# Antibody substitutions at the surface of ribosomal protein bS16

A lone tryptophan sits on a helix of bS16, a small ribosomal subunit protein from Deinococcus radiodurans, beside strands that mix hydrophobic and charged side chains. This surface was the target for an antibody Fv.

Target: MVKIRLSRFGSAHNPHYRIVVADVRRPRDGGYIESLGHYDPRKTSENFLKIDVERANHWIAQGAQPTDTARRLLRSQGVKISKK

Starting design: VH: DVQLQESGPSLVKPSQTLSLTCSVTGDSISRNYWSWIRKFPGNRLEYMGYVYGSKITGYNPSLKSRISITRDTSKNQYYLDLNSVTTEDTATYYCANLLDDYWGQGTLVTVSA VL: DIVLTQSPATLSVTPGNSVSLSCRASQSIYQFLHWYQQKSHESPRLLIKAASTRLSGIPSRFSGSGSGTDFTLSINSVETEDFGMYFCQQDLMFPPTFGGGTKLEIK

Computed backbone of the complex, before any changes:
């Protein structure tokens, strides 16, 4: 019952995301268990994508289900998960 | 209302394991994640880790393999075990949940020979 | 780990005057900076979340501002009940980390 998903912040013209581990039973608007990193899709700085690979691997091993977008980002940083 | 209360020894000898209990009332510990945070002399706060679900944990890397956080849903309690303590582990220990802003009153644990 | 540096370490103020407390992050944490108050012999209490969002029940004299790396907690017209420790905390990256604190004391 745990997902890894993007949590949007910023503005419509400058969106940013946190990559979070969330319990699907909690409301989306504030509840997450752990923040794994952040992502700037506009790539305005060298650190546009940051993922804690060890923590992500831990959660994947515990059965967390990444969304399609989160899976792609996690894999791009070396997280051990299969392609969909 | 949710209340958290720490219990355990106030004095532990170096090299021993520091063991604390957090008793939770007003919520089921199975529905949330539950943390330990400590405050050193000099007011430095350190997030130690959490337990979630049956066995999922997140630990501060600074504590490496010395830390274990577990729970017992039948008692609505969760626990801290910190192995191989030194005098640098002297601190006030809080059970807490930062997301929902739950804190126990804190318990001072002194590590001394 | 993301390091948070609070300044000043101690701030002496006469009740009724206003103060500002600084917290600086070692890297951008966007708005994911939170402010806590801890009075003597009490547990910490969350005042401001996400840099500027005051929690229910927190007096309007408390306000937060900033984003990225520089953050400020402002207290307008300090009251005697406001004296104590103030900590900033980030939760952008695990583990959450805290600043070293600012002690607000009577002048």
């Amino acid at each position: 019952m745990v997902k890894i998903r993007l949590s949007r912040f910023g503005s419509a013209h400058n969106p940013h995301y946190r990559i979070v581990v969330a319990d699907v039973r909690r409301p989306r608007d504030g509840g997450y268990i752990e923040s794994l990193g952040h992502y700037d899709p506009r790539k305005t700085s060298e650190n546009f994508l940051k993922i804690d690979v060890e923590r992500a691997n831990h959660w994947i091993a515990q059965g967390a289900q990444p969304t399609d977008t989160a899976r792609r980002l996690l894999r791009s940083q070396g997280v051990k998960i299969s392609k969909k | 209302d949710v209340q958290l209360q720490e219990s355990g020894p106030s004095l532990v000898k170096p090299s021993q394991t520091l063991s604390l209990t957090c008793s939770v009332t007003g919520d089921s510990i199975s529905r949330n994640y539950w943390s330990w945070i400590r405050k050193f002399p000099g007011n430095r706060l350190e997030y130690m880790g959490y337990v979630y679900g049956s066995k999922i944990t997140g630990y501060n890397p600074s504590l490496k393999s010395r830390i274990s956080i577990t729970r017992d849903t039948s008692k609505n309690q969760y626990y801290l075990d910190l192995n191989s303590v030194t005098t640098e582990d002297t601190a006030t220990y809080y059970c807490a949940n930062l997301l929902d802003d739950y804190w126990g009153q804190g318990t001072l644990v002194t590590v001394s020979a | 780990d993301i390091v948070l540096t609070q300044s000043p370490a101690t701030l002496s103020v006469t009740p009724g005057n206003s103060v500002s407390l600084s917290c600086r992050a070692s890297q951008s944490i966007y708005q994911f900076l939170h402010w806590y108050q801890q009075k003597s012999h009490e547990s910490p209490r969350l005042l401001i979340k996400a840099a500027s969002t005051r929690l229910s029940g927190i007096p309007s004299r408390f306000s937060g501002s900033g984003s990225g790396t520089d953050f400020t907690l402002s207290i307008n017209s300090v009251e005697t009940e406001d004296f104590g420790m103030y900590f900033c905390q980030q939760d952008l990256m695990f583990p959450p980390t805290f600043g070293g604190g600012t002690k607000l004391e009577i002048k």

All structures and outcomes were computed, and nothing was measured in a laboratory. Binder residues are marked HC (heavy chain) or LC (light chain), and unmarked residues belong to the target. Numbering is sequential along each chain.

## CDR-H2 and CDR-L3 along the strands

In round 1, HC Y50R + LC F32I made the modelled interface deteriorate sharply. HC Y50, in CDR-H2, had rested against I33 and the tryptophan, W59, and hydrogen-bonded to E34 and R55. LC F32, in CDR-L1, had covered F9 and R18. The variant could not be placed reliably, and losing either ring may have been responsible.

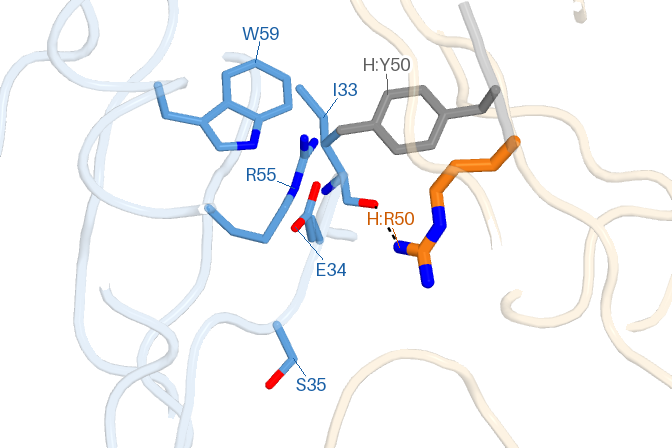
HC Y50R near I33, E34, R55 and W59, with the old side chain gray, the new one orange and target residues blue. Here and below, any dashes link polar atoms that lie close in one sampled model; some don't hold up in repeat predictions, and the text doesn't count them.

Round 2, LC D91I + LC M93H, also fell far below the starting design. Within CDR-L3, the aspartate had formed a salt bridge with R18 and hydrogen-bonded to Y32, while the methionine lay across L36, G37 and K50. No dependable pose emerged, plausibly in part because isoleucine cannot pair with a positive charge.

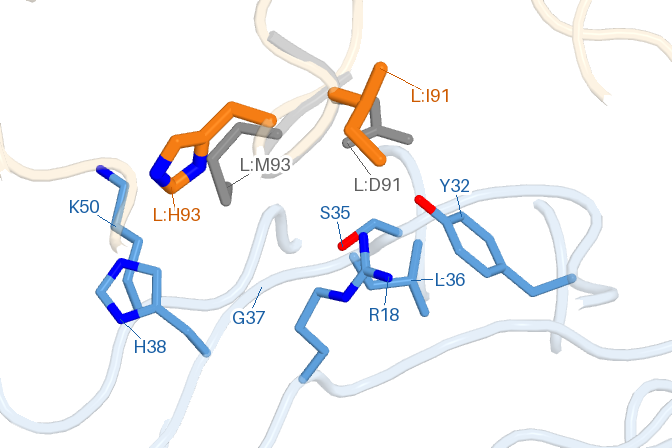
LC D91I + LC M93H overlaid on the earlier pose, with R18, Y32, L36 and K50.

A large deterioration likewise followed HC I56D + LC D91A in round 3. The first substitution put a charge where CDR-H2 had touched W59 and Q62, and the second removed the acid facing R18. Either could have been costly, and the new contacts were uncertain.

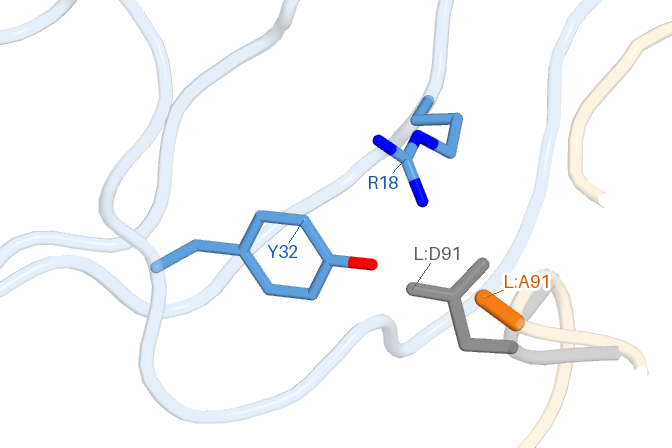
LC D91A overlaid on the earlier pose, beside R18 and Y32.

Round 4 tried HC Y50R + LC F94I, and the modelled interface was again far worse. LC F94 had leaned on E34, the hydrogen-bond partner of HC Y50, so both rings around that glutamate were lost. Arginine might have paired with E34, but it would also have neighboured the positive R55, and no convincing arrangement was found.

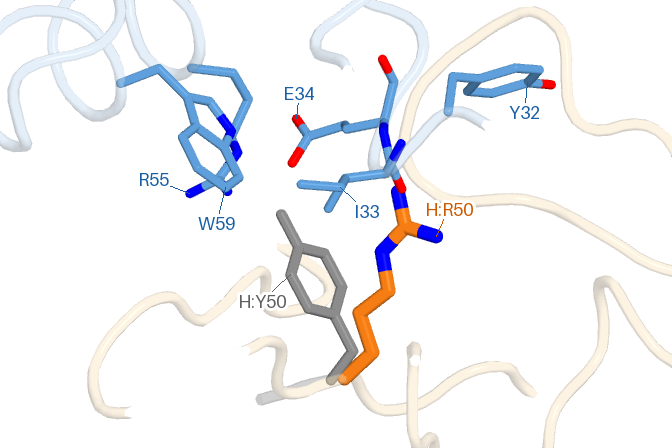
HC Y50R superimposed on the earlier pose, near I33, E34, R55 and W59.

With HC N32D + LC M93F in round 5, the modelled interface improved greatly, and the pair entered the running best. LC F93 kept the methionine's contacts with L36, G37 and K50 and extended to I51 and D52, suggesting that a broad, nonpolar ring filled this patch better. In CDR-H1, HC D32 only grazed R26, to which the asparagine had hydrogen-bonded. Elsewhere, LC Y30 gained a hydrogen bond to the N47 backbone, while HC Y50 lost its bond to R55 and its packing against W59. Neither substitution was tested alone.

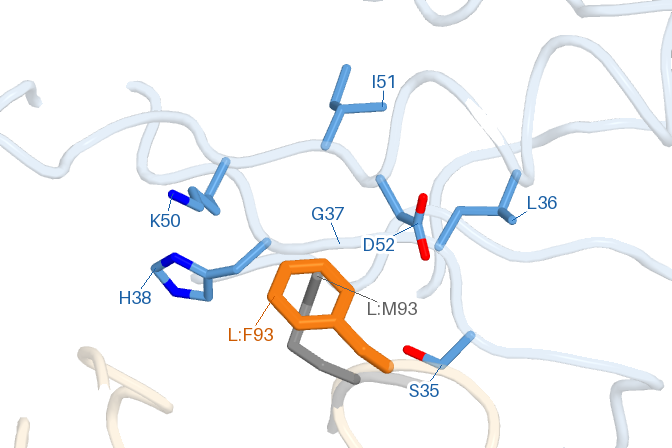
LC M93F with L36, G37, K50, I51 and D52.

HC Y33F + LC L92E, in round 6, fared far worse than this new running best. HC Y33 had merely brushed Y32, whereas LC L92 had lain against G37 and H38, its backbone bonded to S35. The variant's pose was uncertain, but burying a charge in the leucine's place may have been unfavourable.

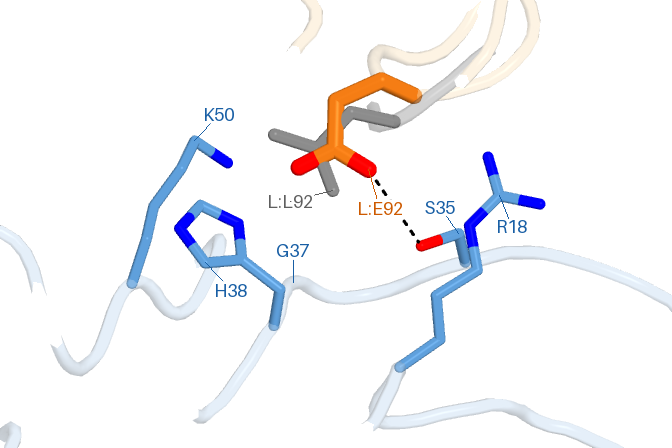
LC L92E beside R18, S35, G37 and H38.

Round 7 combined HC Y50E + LC L92A, and the modelled interface deteriorated severely. No reliable contacts could be assigned. Glutamate might have repelled E34, the tyrosine's former partner, and alanine offered less surface to G37 and H38.

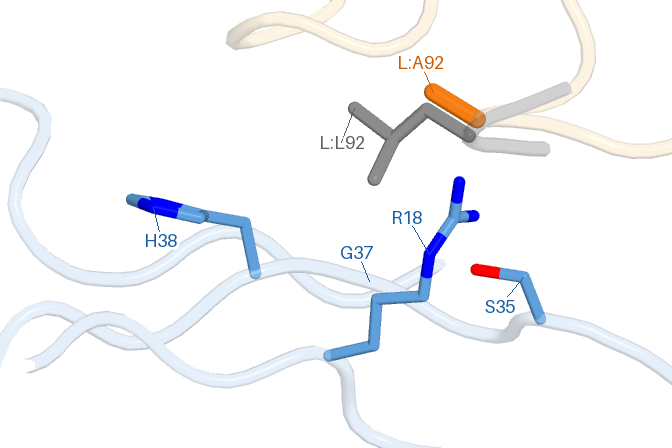
LC L92A overlaid on the earlier pose, near S35, G37 and H38.

## Polar contacts and aromatic side chains

In round 8, HC K55R + HC G58S improved the modelled interface, and both were carried forward. Neither side chain at HC position 55 held a lasting contact. HC S58, also in CDR-H2, hydrogen-bonded to target residues E34 and R55, which the glycine had scarcely reached. The added hydroxyl was the likelier cause, although it was not isolated.

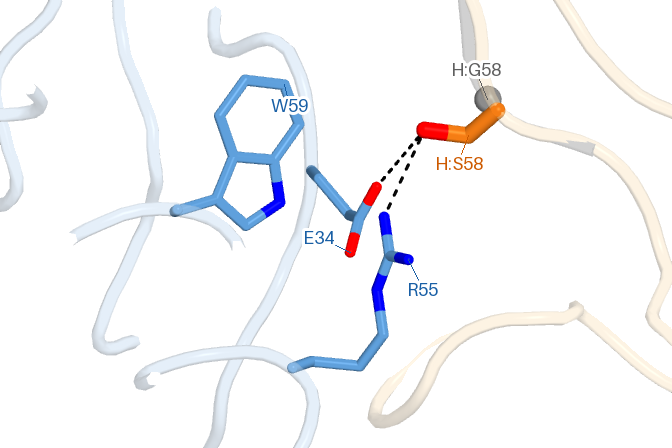
HC G58S with E34, R55 and W59.

Round 9, HC D27S + LC D91Q, brought a large deterioration. HC position 27 had no stable contact before or after. LC Q91 lost both the salt bridge and the backbone hydrogen bond to R18 and only skimmed Y32 and S35, suggesting that a neutral amide could not stand in for the acid.

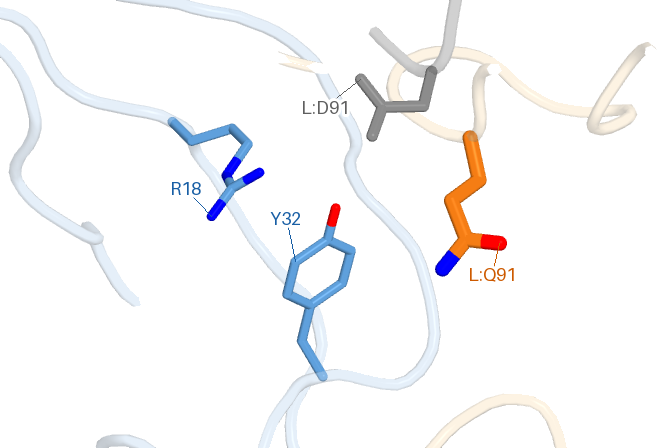
LC D91Q beside R18 and Y32.

The modelled interface deteriorated steeply with HC Y52F + LC Y30R in round 10. HC Y52 had hydrogen-bonded to D23, and phenylalanine lacks the hydroxyl for this. LC Y30 had rested on H38, N47 and K50, where arginine might have been repelled by the lysine. The variant had no trustworthy pose to distinguish these explanations.

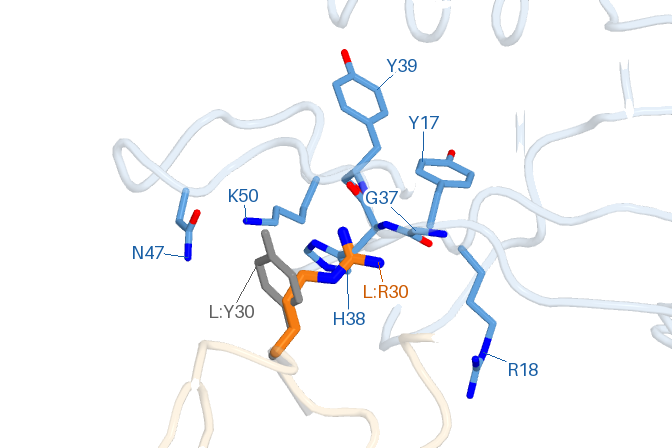
LC Y30R superimposed on the earlier pose, near H38, N47 and K50.

Round 11 made two conservative substitutions, HC Y33F + LC F93Y, and the result was far worse. One removed a hydroxyl at the fringe of Y32 and I33; the other added one to the ring lying along L36, G37 and K50 to D52. That patch may have had no room for a polar tip, though the pose was unresolved and HC Y33F could also have contributed.

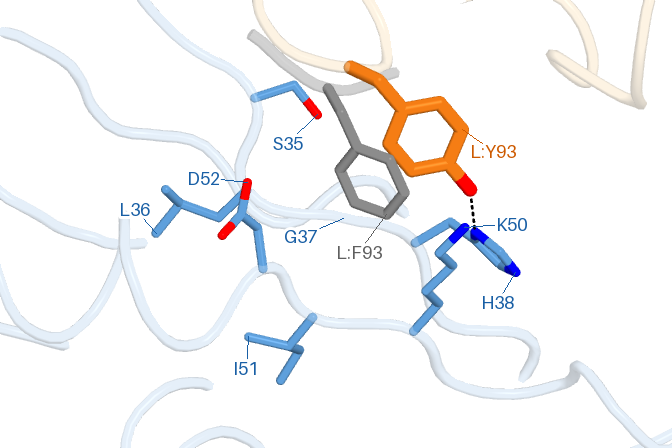
LC F93Y with L36, G37, K50, I51 and D52.

LC Y30R + LC L92V fell far short of the running best in round 12, again without a credible placement. The tyrosine that had bonded to the N47 backbone was gone, and the shorter, β-branched valine may have fitted G37 less well than leucine.

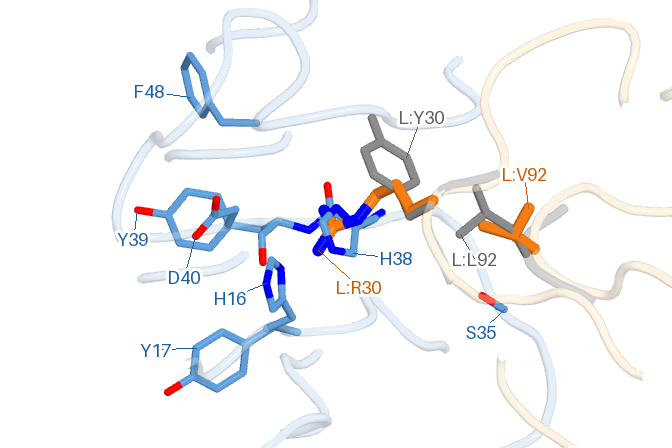
LC Y30R + LC L92V overlaid on the earlier pose, near H16, S35, H38 and Y39.

In round 13, HC D27G + LC F94R caused the modelled interface to deteriorate greatly. HC D27 had no persistent partner, while LC F94 had covered E34. The new contacts could not be determined, but arginine may have been a poor replacement for the ring so close to R55.

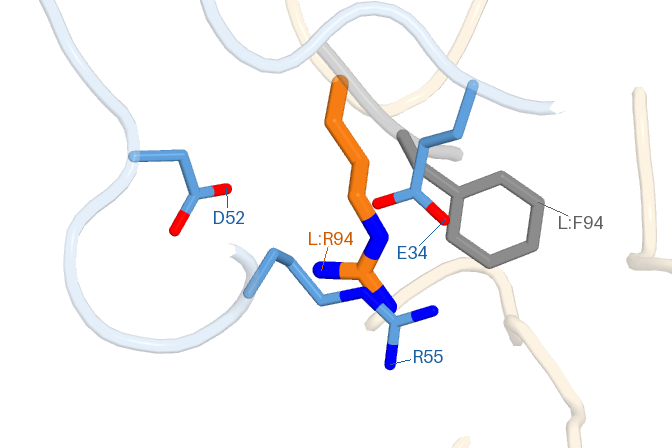
LC F94R beside E34, D52 and R55.

Round 14, HC S58G + LC Y30F, produced a clear but more moderate deterioration. Reverting to glycine removed the hydrogen bonds to E34 and R55. LC F30 kept its packing against H38, N47 and K50 but lost the bond to the N47 backbone. One or both hydroxyls therefore appeared to matter.

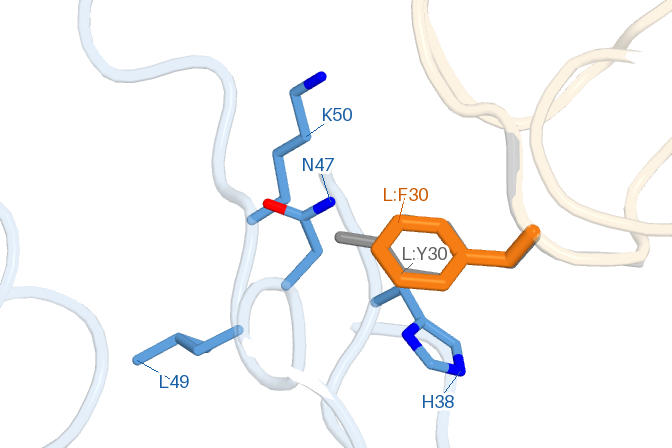
LC Y30F with H38, N47, L49 and K50.

## Around target residues I33 and K50

With HC Y33I + LC S28E in round 15, the modelled interface improved, and both joined the running best. HC I33 settled against the target's I33, which the tyrosine had hardly reached, a plausible aliphatic match. In CDR-L1, LC S28 had only brushed N47, whereas LC E28 lay against K50. The opposite charges may have helped, although no salt bridge appeared, and the two effects were not separated.

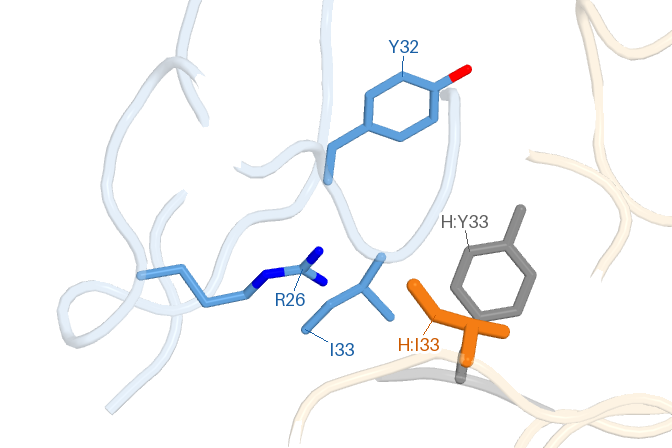
HC Y33I near target residues R26, Y32 and I33.

Round 16 introduced HC Y50L + LC L92F, and the modelled interface deteriorated sharply. HC L50 still touched the target's I33 but lost the hydrogen bond to E34. LC F92 kept the backbone bond to S35 while trading G37 for R18 and H38. The antibody shifted, perhaps to accommodate the larger ring, and HC Y52 and LC Y30 lost their packing against I33 and H38, respectively.

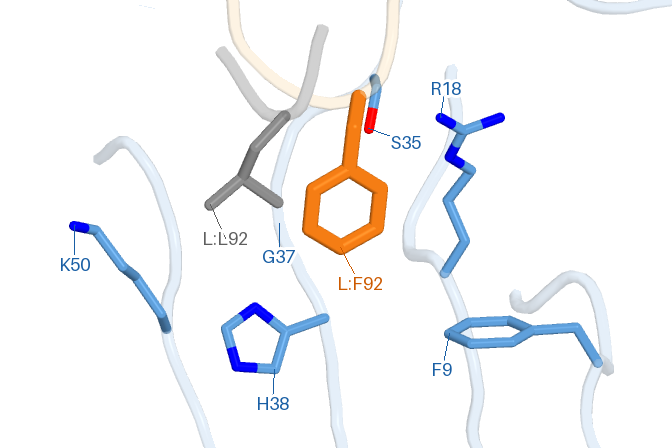
LC L92F beside R18, S35, G37 and H38.

## The whole interface

The best design was that of round 15. It carried HC N32D + HC Y33I + HC K55R + HC G58S + LC S28E + LC M93F, and its confidently modelled interface was far better than at the start.

Final design: VH: DVQLQESGPSLVKPSQTLSLTCSVTGDSISRDIWSWIRKFPGNRLEYMGYVYGSRITSYNPSLKSRISITRDTSKNQYYLDLNSVTTEDTATYYCANLLDDYWGQGTLVTVSA VL: DIVLTQSPATLSVTPGNSVSLSCRASQEIYQFLHWYQQKSHESPRLLIKAASTRLSGIPSRFSGSGSGTDFTLSINSVETEDFGMYFCQQDLFFPPTFGGGTKLEIK

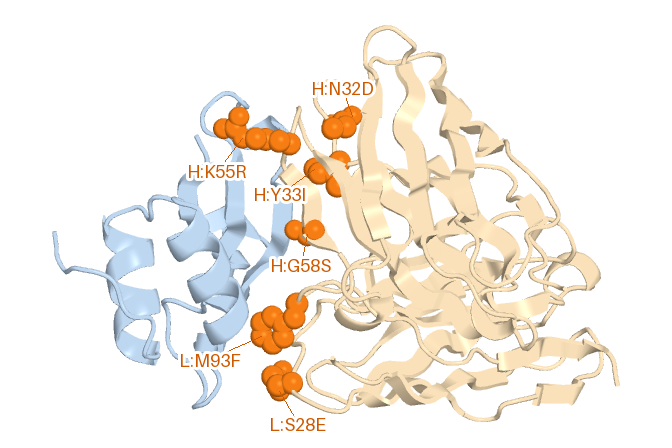
The final complex, with the target pale blue, the binder pale orange and side chains that differ from the start as orange spheres.

On the light chain, the predictions favoured an acid at LC 91 facing R18, leucine at LC 92 against G37, and phenylalanine at LC 93 across the patch around L36 and I51. The best design also kept rings at LC 32 and LC 94 and a hydrogen-bonding tyrosine at LC 30, and placed glutamate at LC 28 beside K50.

On the heavy chain, they favoured tyrosines at HC 50 and HC 52, bonded to E34 and D23, and a small hydroxyl at HC 58 for E34 and R55. Isoleucines at HC 33 and HC 56 together covered the target's I33 and W59, and HC D32 formed a salt bridge with R26 in the final model.

The predictions disfavoured variants that neutralized LC 91, replaced interface rings with charged or aliphatic side chains, changed the size or charge of LC 92, or put a polar ring at LC 93. Because every substitution was tested in a pair, each preference at a single position remains an inference.